Designing a minibinder against TusB

The target is protein TusB from Klebsiella pneumoniae.

Target sequence: MLHTLSVSPWHADIAAMLRVMDHGDDLLLLSDGVTAAIAGGRFLEILQSAPITLYVLQDDVDARGLAGQIADSVGRVSYTDFVRLTVKHAGQLAW

Starting binder, 63 residues: MPAGEETRRYEEAMKIYSKAFKRIRANNEGGKELAERVLREIRKLVDDEELFKAFEDVFAAAL

A model of the two together, with the target as the first chain:
Amino acid sequence: MLHTLSVSPWHADIAAMLRVMDHGDDLLLLSDGVTAAIAGGRFLEILQSAPITLYVLQDDVDARGLAGQIADSVGRVSYTDFVRLTVKHAGQLAW
Amino acid sequence: MPAGEETRRYEEAMKIYSKAFKRIRANNEGGKELAERVLREIRKLVDDEELFKAFEDVFAAAL
């Protein structure tokens, strides 16, 4: 499953996200959701405990001036990579 | 900081792609004609050749 988070983690049901995630799932942070990948942030710690690979859309990071604050452990992806992620999985779930 | 015009266009292209890809993957209608129409609309929004090729390849694989 490809999960996407496009809103601030403060406004998202993170508990619901974690409940439905499984091994082999990917989570892509988009738009305001990129703030969940800020190094040392509480949401980053929570998300890194899940059995998923965490990505952030580079364009949305740059648009917010956050490039220097995103944890190195989070994969940075282009729109081309985003399209490739959508075909890696049979389904998508937006949060 | 506001998103640039390129980012806005690529977001719209992803929305168009996501809606159409679900229908093509579900094999619910004439997928080749739909894919061609959708790619024409995406072409108007996407000037990056690598990104546009990625959209083409996805629809080609689904058909």
């Amino acid at each position: 499953m490809l999960h996407t988070l496009s809103v601030s983690p403060w406004h998202a049901d993170i508990a619901a996200m974690l409940r439905v995630m499984d091994h082999g799932d990917d989570l892509l942070l988009l738009s305001d959701g990129v703030t969940a990948a800020i190094a040392g942030g509480r949401f980053l710690e929570i998300l890194q405990s899940a059995p998923i690979t965490l990505y952030v859309l580079q364009d949305d990071v740059d648009a917010r001036g956050l490039a220097g604050q995103i944890a190195d452990s989070v994969g940075r992806v282009s729109y081309t990579d985003f399209v490739r992620l959508t075909v890696k999985h049979a389904g998508q779930l937006a949060w | 900081m506001p998103a640039g015009e390129e980012t806005r266009r690529y977001e719209e292209a992803m929305k168009i792609y996501s809606k159409a890809f679900k229908r093509i993957r579900a094999n619910n209608e004439g997928g080749k004609e739909l894919a061609e129409r959708v790619l024409r609309e995406i072409r108007k929004l996407v000037d990056d050749e690598e990104l546009f090729k990625a959209f083409e390849d996805v629809f080609a694989a689904a058909l």

Every structure and binding outcome here comes from a computed prediction, not a measurement.

The first variant adds Met1Ser and Tyr10His to the starting binder, our initial baseline. Met1 grazes target Ala63, and Tyr10, in helix 1, rests against target Tyr79. Predicted affinity is essentially unchanged, so the baseline stays. His10 still meets Tyr79, suggesting that another ring can serve, while Ser1 makes no steady contact.

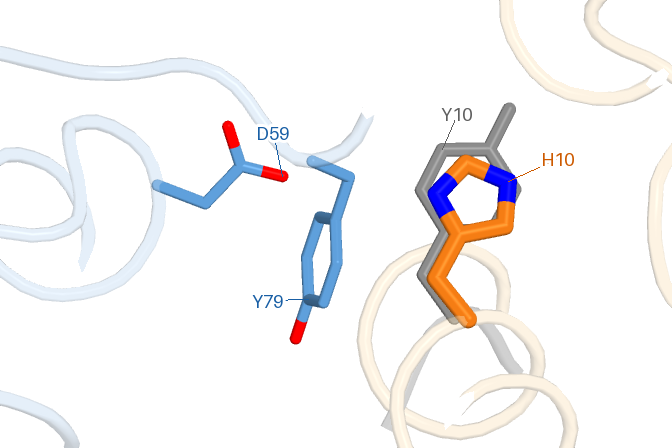
Tyr10His near target Asp59 and Tyr79, with the old side chain gray, the new one orange and target residues blue. In every panel, a dashed line is a polar contact in that particular model; some don't hold up in repeat predictions, and the text doesn't count them.

Glu50Tyr and Phe55Thr alter helix 3, where the old residues lie against target Thr80 and Val83, respectively. Predicted affinity decreases, and the binder cannot be placed reliably. Losing the nonpolar ring over Val83 is a plausible cause, though either mutation could contribute.

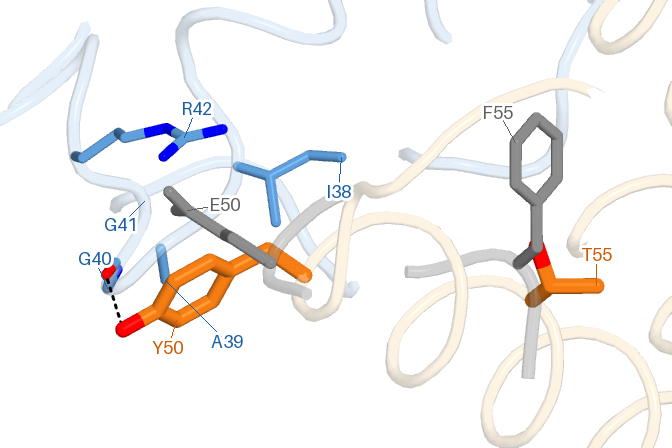
Glu50Tyr and Phe55Thr, with the old binder overlaid on the new pose, beside target Ile38 through Arg42.

Tyr10Leu, Glu11Trp and Tyr17Gln all fall in helix 1. Tyr10 contacts target Tyr79, Glu11 sits near the similarly negative target Asp60, and Tyr17 both touches and hydrogen-bonds to target Thr86. Predicted affinity decreases sharply. No dependable pose emerges, so blaming the lost tyrosine rings is only an inference.

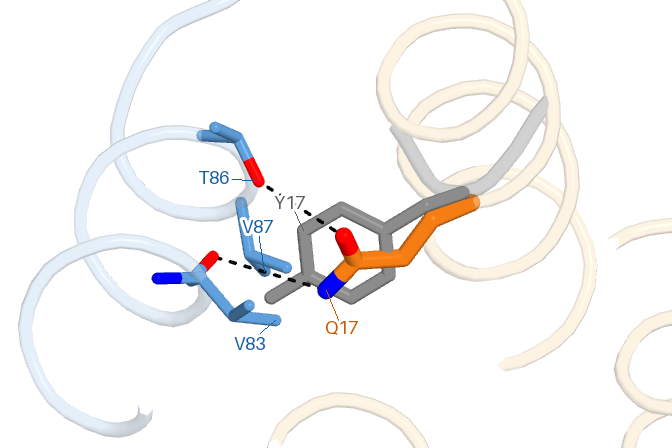
Tyr17Gln, with the old binder overlaid on the new pose, near target Val83, Thr86 and Val87.

Glu6Arg and Ser18Leu change the same helix. Glu6 has no steady partner, and Ser18 brushes target Gln92. Predicted affinity increases greatly, and this variant becomes the baseline. Arg6 forms a salt bridge with target Asp59, Leu18 settles against target Thr86, and binder Arg25 gains a hydrogen bond to the backbone of target Val87. Charge pairing and added nonpolar contact may both help.

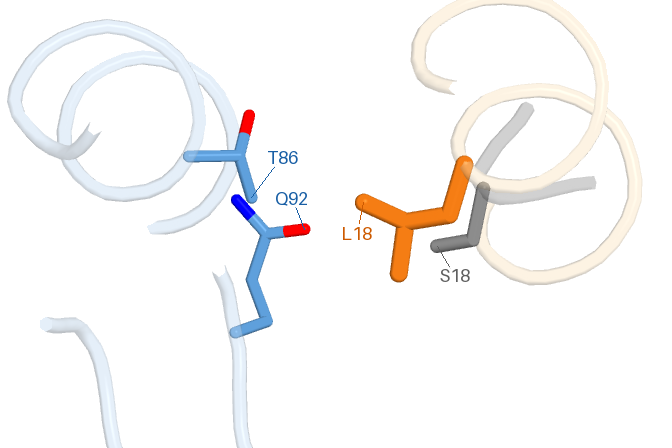
Ser18Leu beside target Thr86 and Gln92.

Next, Tyr17Gln is paired with Val58Tyr. Tyr17 covers target Val83 and Thr86, hydrogen-bonding to the latter, while Val58 in helix 3 meets target Val87. The result is a large decrease in predicted affinity, with no trustworthy pose. Both variants containing Gln17 fare badly, which casts suspicion on it, but a bulky Tyr58 could also crowd the interface.

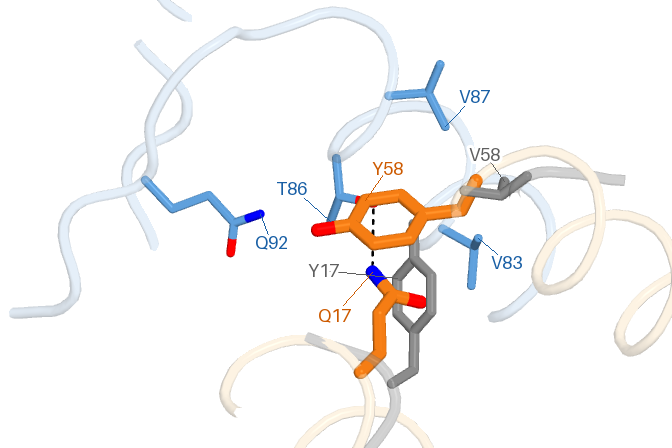
Tyr17Gln and Val58Tyr with target Val83, Thr86, Val87 and Gln92.

Phe21Lys replaces a helix 1 ring that leans on target Val87. Predicted affinity decreases. Lys21 hydrogen-bonds to the backbone of target Thr86, but binder Met14 and Tyr17 lose contact with target Val83, and Arg25 loses its bond to Val87. The new polar bond probably cannot repay the lost nonpolar packing.

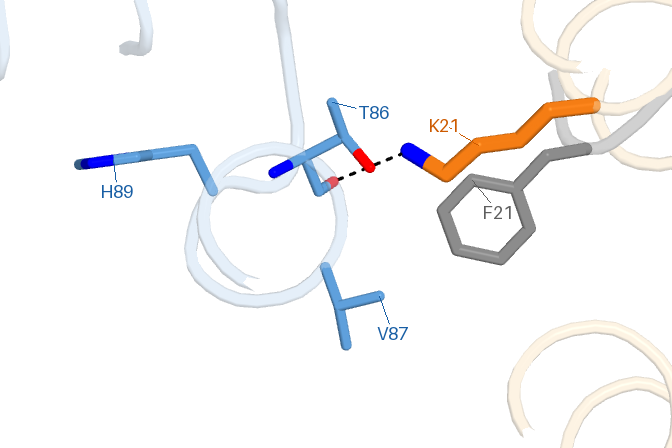
Phe21Lys among target Thr86, Val87 and His89.

Tyr10Arg and Glu11Gln replace the ring against target Tyr79 and the negative charge near target Asp60. Here predicted affinity decreases, even though Arg10 keeps the Tyr79 contact and forms a salt bridge with target Asp59. Gln11 makes only faint contact, and binder Met14 loses target Val83. Packing may again outweigh a better charge match.

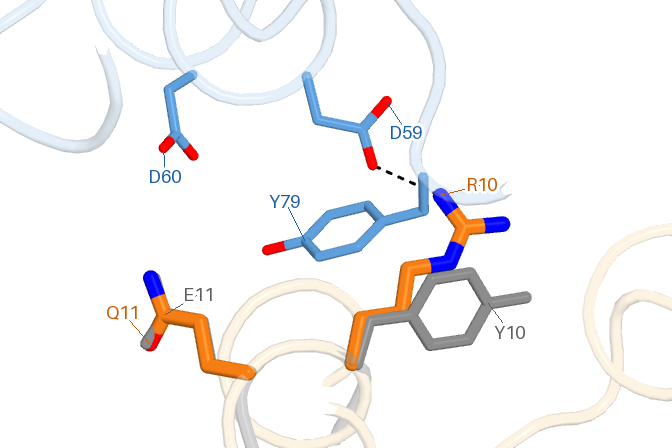
Tyr10Arg and Glu11Gln facing target Asp59, Asp60 and Tyr79.

Val58Ala shortens the helix 3 side chain that meets target Val87. Predicted affinity increases, and the mutation joins the baseline. Ala58 only skims target Val83 and Val87, while binder Phe21 gains contact with target Thr86. A smaller residue may let its neighbors sit closer to the target.

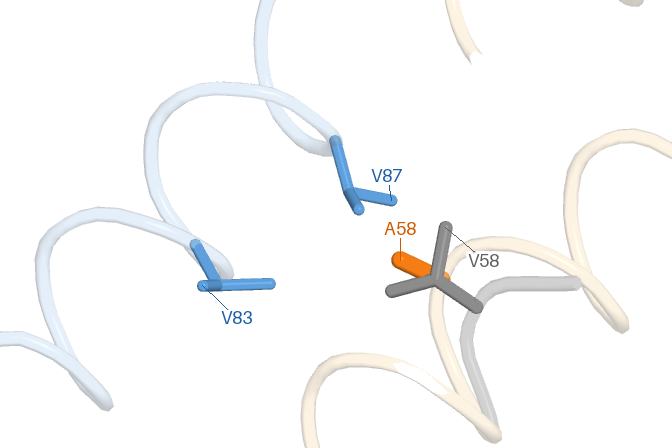
Val58Ala opposite target Val83 and Val87.

Phe21Leu exchanges the ring that now lies on target Thr86 and Val87. Predicted affinity holds about level, and the baseline is kept. Leu21 hardly reaches Thr86, but binder Arg25 trades its backbone bond at Val87 for one at target Ala90 and packs there too, perhaps compensating.

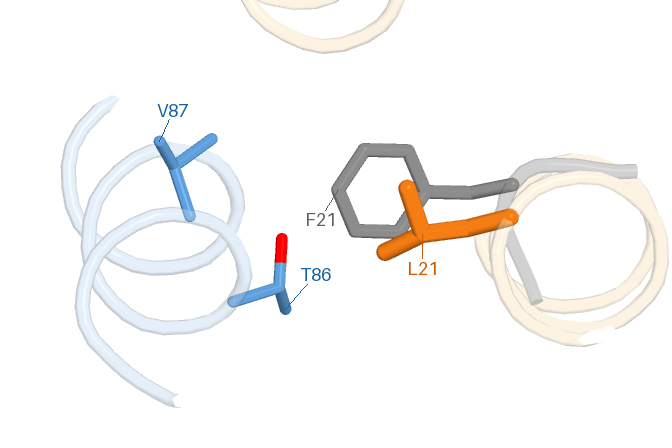
Phe21Leu next to target Thr86 and Val87.

Glu50Thr changes the helix 3 residue resting on target Thr80. There is little change in predicted affinity, and the mutation is not retained. Thr50 scarcely contacts Thr80, while binder Leu18 packs against target Gln92 and binder Lys22 hydrogen-bonds to it. The losses and gains may cancel.

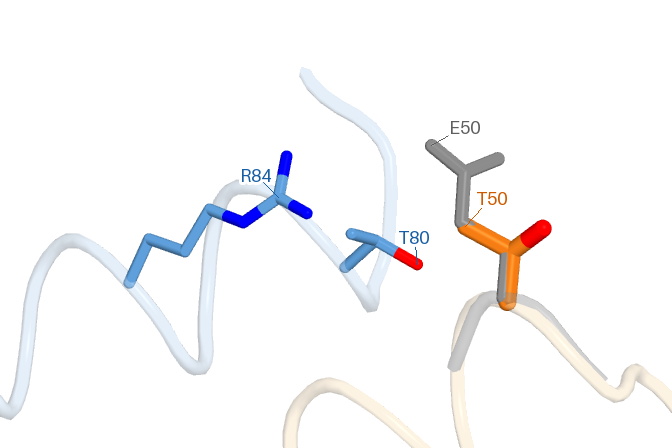
Glu50Thr near target Thr80 and Arg84.

Thr7Arg, Phe21Leu and Lys32Arg come together. Thr7 in helix 1 grazes target Asp60 and Tyr79, Phe21 lies on target Thr86 and Val87, and Lys32 in helix 2 has no steady partner. Predicted affinity increases slightly, making this the baseline. The new side chains touch the target lightly at most, but Arg25 again shifts to target Ala90, and binder Glu50 gains a salt bridge with target Arg84. These indirect changes may explain the gain, which cannot be assigned to one mutation.

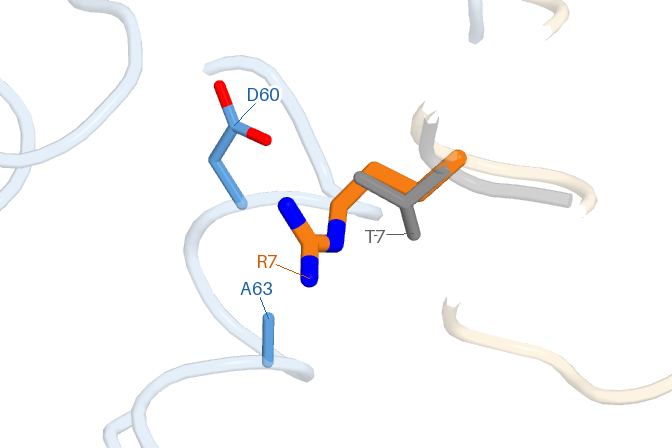
Thr7Arg beside target Asp60 and Ala63.

Tyr10Leu, Glu11Val and Met14Val return to helix 1. Tyr10 meets target Tyr79, Glu11 lies near target Asp60, and Met14 presses on target Phe82 and Val83. Predicted affinity decreases steeply, and the binder's placement becomes uncertain. Valine is shorter than methionine and a poor helix former, so both reach and helix stability may suffer.

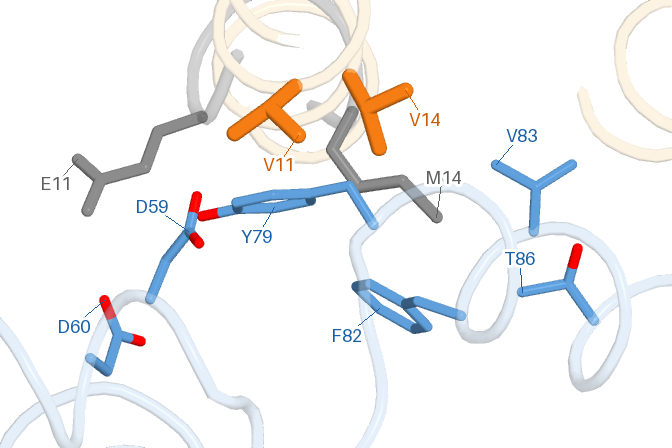
Met14Val and Glu11Val with target Asp60, Tyr79, Phe82, Val83 and nearby residues.

Leu18Gln, Ala54Trp and Phe55Ile span helices 1 and 3. Leu18 contacts target Thr86, and the other two contact target Val83. Together they decrease predicted affinity. Gln18 touches target Phe82 and hydrogen-bonds to target Gln92, Trp54 spreads over target Thr80, Val83 and Arg84, and Ile55 keeps Val83. Binder Arg25 loses its bond to target Ala90, but otherwise the contacts do little to explain the decline.

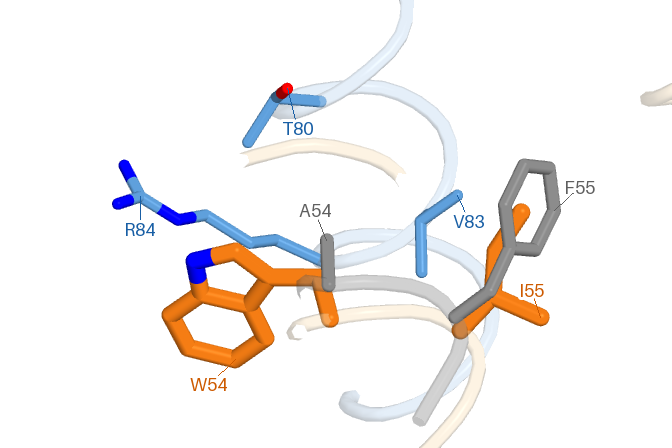
Ala54Trp and Phe55Ile facing target Thr80, Val83 and Arg84.

Glu11Arg reverses the charge near target Asp60, while Asp48Ser changes a loop residue without a steady partner. Predicted affinity barely moves, and the baseline stands. Arg11 merely brushes target Tyr79, and the salt bridge from binder Glu50 to target Arg84 disappears, possibly offsetting any relief from repulsion.

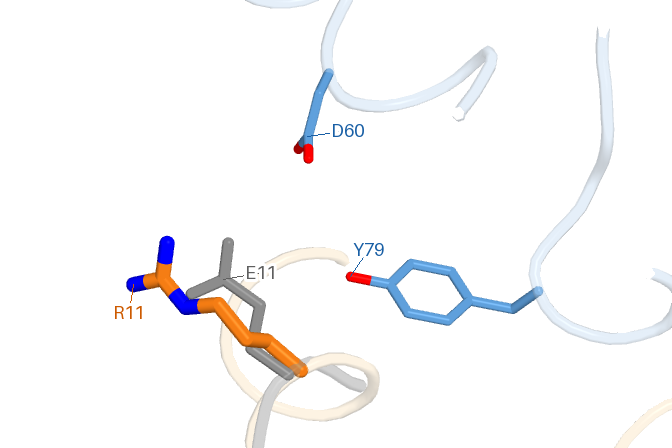
Glu11Arg near target Asp60 and Tyr79.

Tyr17Phe is combined with Gly31Ala. Tyr17 covers target Val83 and Thr86 and hydrogen-bonds to Thr86, whereas Gly31 in helix 2 makes no lasting contact. With predicted affinity about the same, neither is carried forward. Phe17 keeps the packing without the hydrogen bond, suggesting that the ring matters more than its hydroxyl.

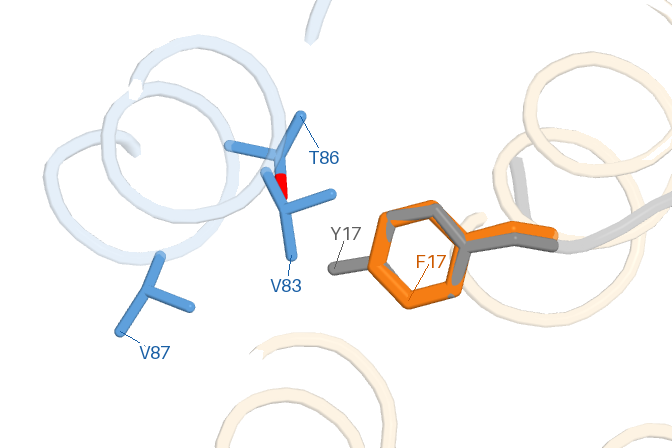
Tyr17Phe with target Val83, Thr86 and Val87.

Phe55Ala removes the helix 3 ring lying on target Val83. Predicted affinity decreases. Ala55 hardly reaches Val83, and although binder Leu51 picks up that contact, Leu18 shifts from target Thr86 to Phe82 and Arg25 loses its bond to target Ala90. The large ring probably helps hold the interface in register.

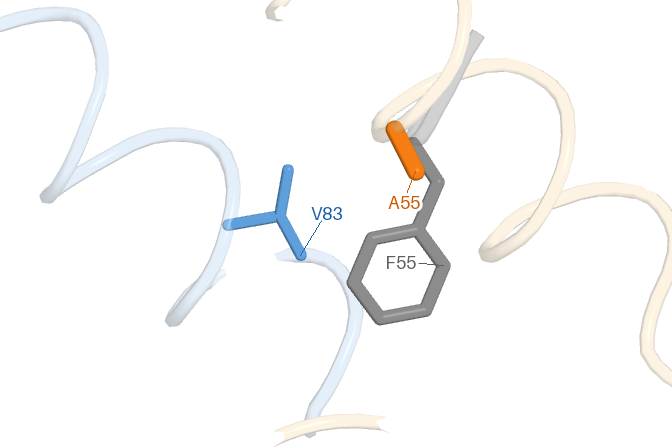
Phe55Ala opposite target Val83.

Tyr10His and Asp47Arg change the ring against target Tyr79 and a loop residue with no steady contact. Predicted affinity is roughly unchanged, leaving the baseline in place. His10 preserves the Tyr79 contact, again suggesting tolerance for another ring, and binder Glu11 no longer sits close to target Asp60.

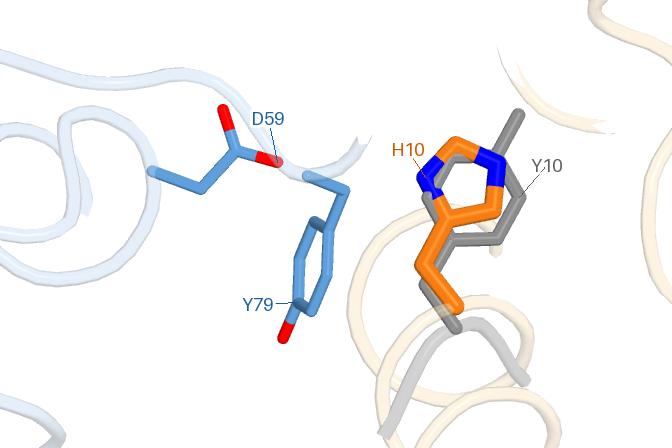
Tyr10His beside target Asp59 and Tyr79.

The best design overall carries Glu6Arg, Thr7Arg, Ser18Leu, Phe21Leu, Lys32Arg and Val58Ala. Its predicted affinity is far above that of the start, and its interface is modelled with confidence.

Final binder: MPAGERRRRYEEAMKIYLKALKRIRANNEGGRELAERVLREIRKLVDDEELFKAFEDAFAAAL

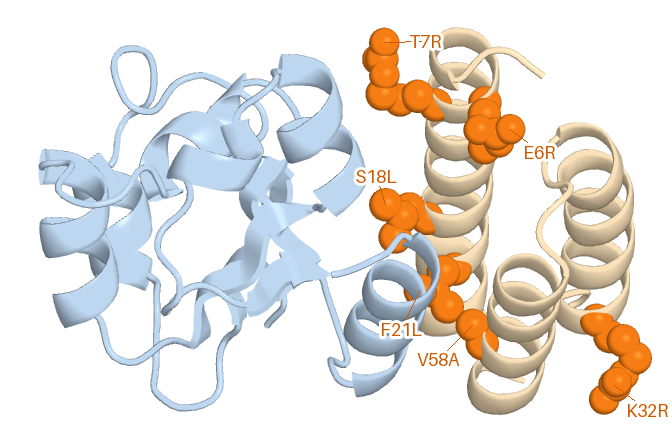
The final complex, with the target pale blue, the binder pale orange and side chains that differ from the start as orange spheres.

The predictions favor a binder that covers the TusB helix from Tyr79 to Val87 with mostly nonpolar side chains. On binder helix 1, that means a ring at position 10 against target Tyr79, methionine at 14 against target Phe82 and Val83, an aromatic residue at 17 over target Val83 and Thr86, and leucine at 18 against Thr86. The evidence for these comes from combined mutations. Single mutations more directly support phenylalanine at 55 over target Val83, a small residue at 58, and phenylalanine or leucine at 21.

Polar contacts border this patch: binder Arg25 bonds to the target backbone at Thr86, His89 and Ala90, and binder Glu50 pairs with target Arg84. Arg6 accompanies the largest gain, although its salt bridge is not among the final design's main contacts.

The predictions disfavor lysine at 21, shrinking Phe55, and combinations that strip the rings from 10 or 17, shorten Met14, or put bulky rings at 54 or 58. No variant that removes the negative charge at 11 improves on its baseline, and extra polar bonds appear to be a poor exchange for packing around target Val83.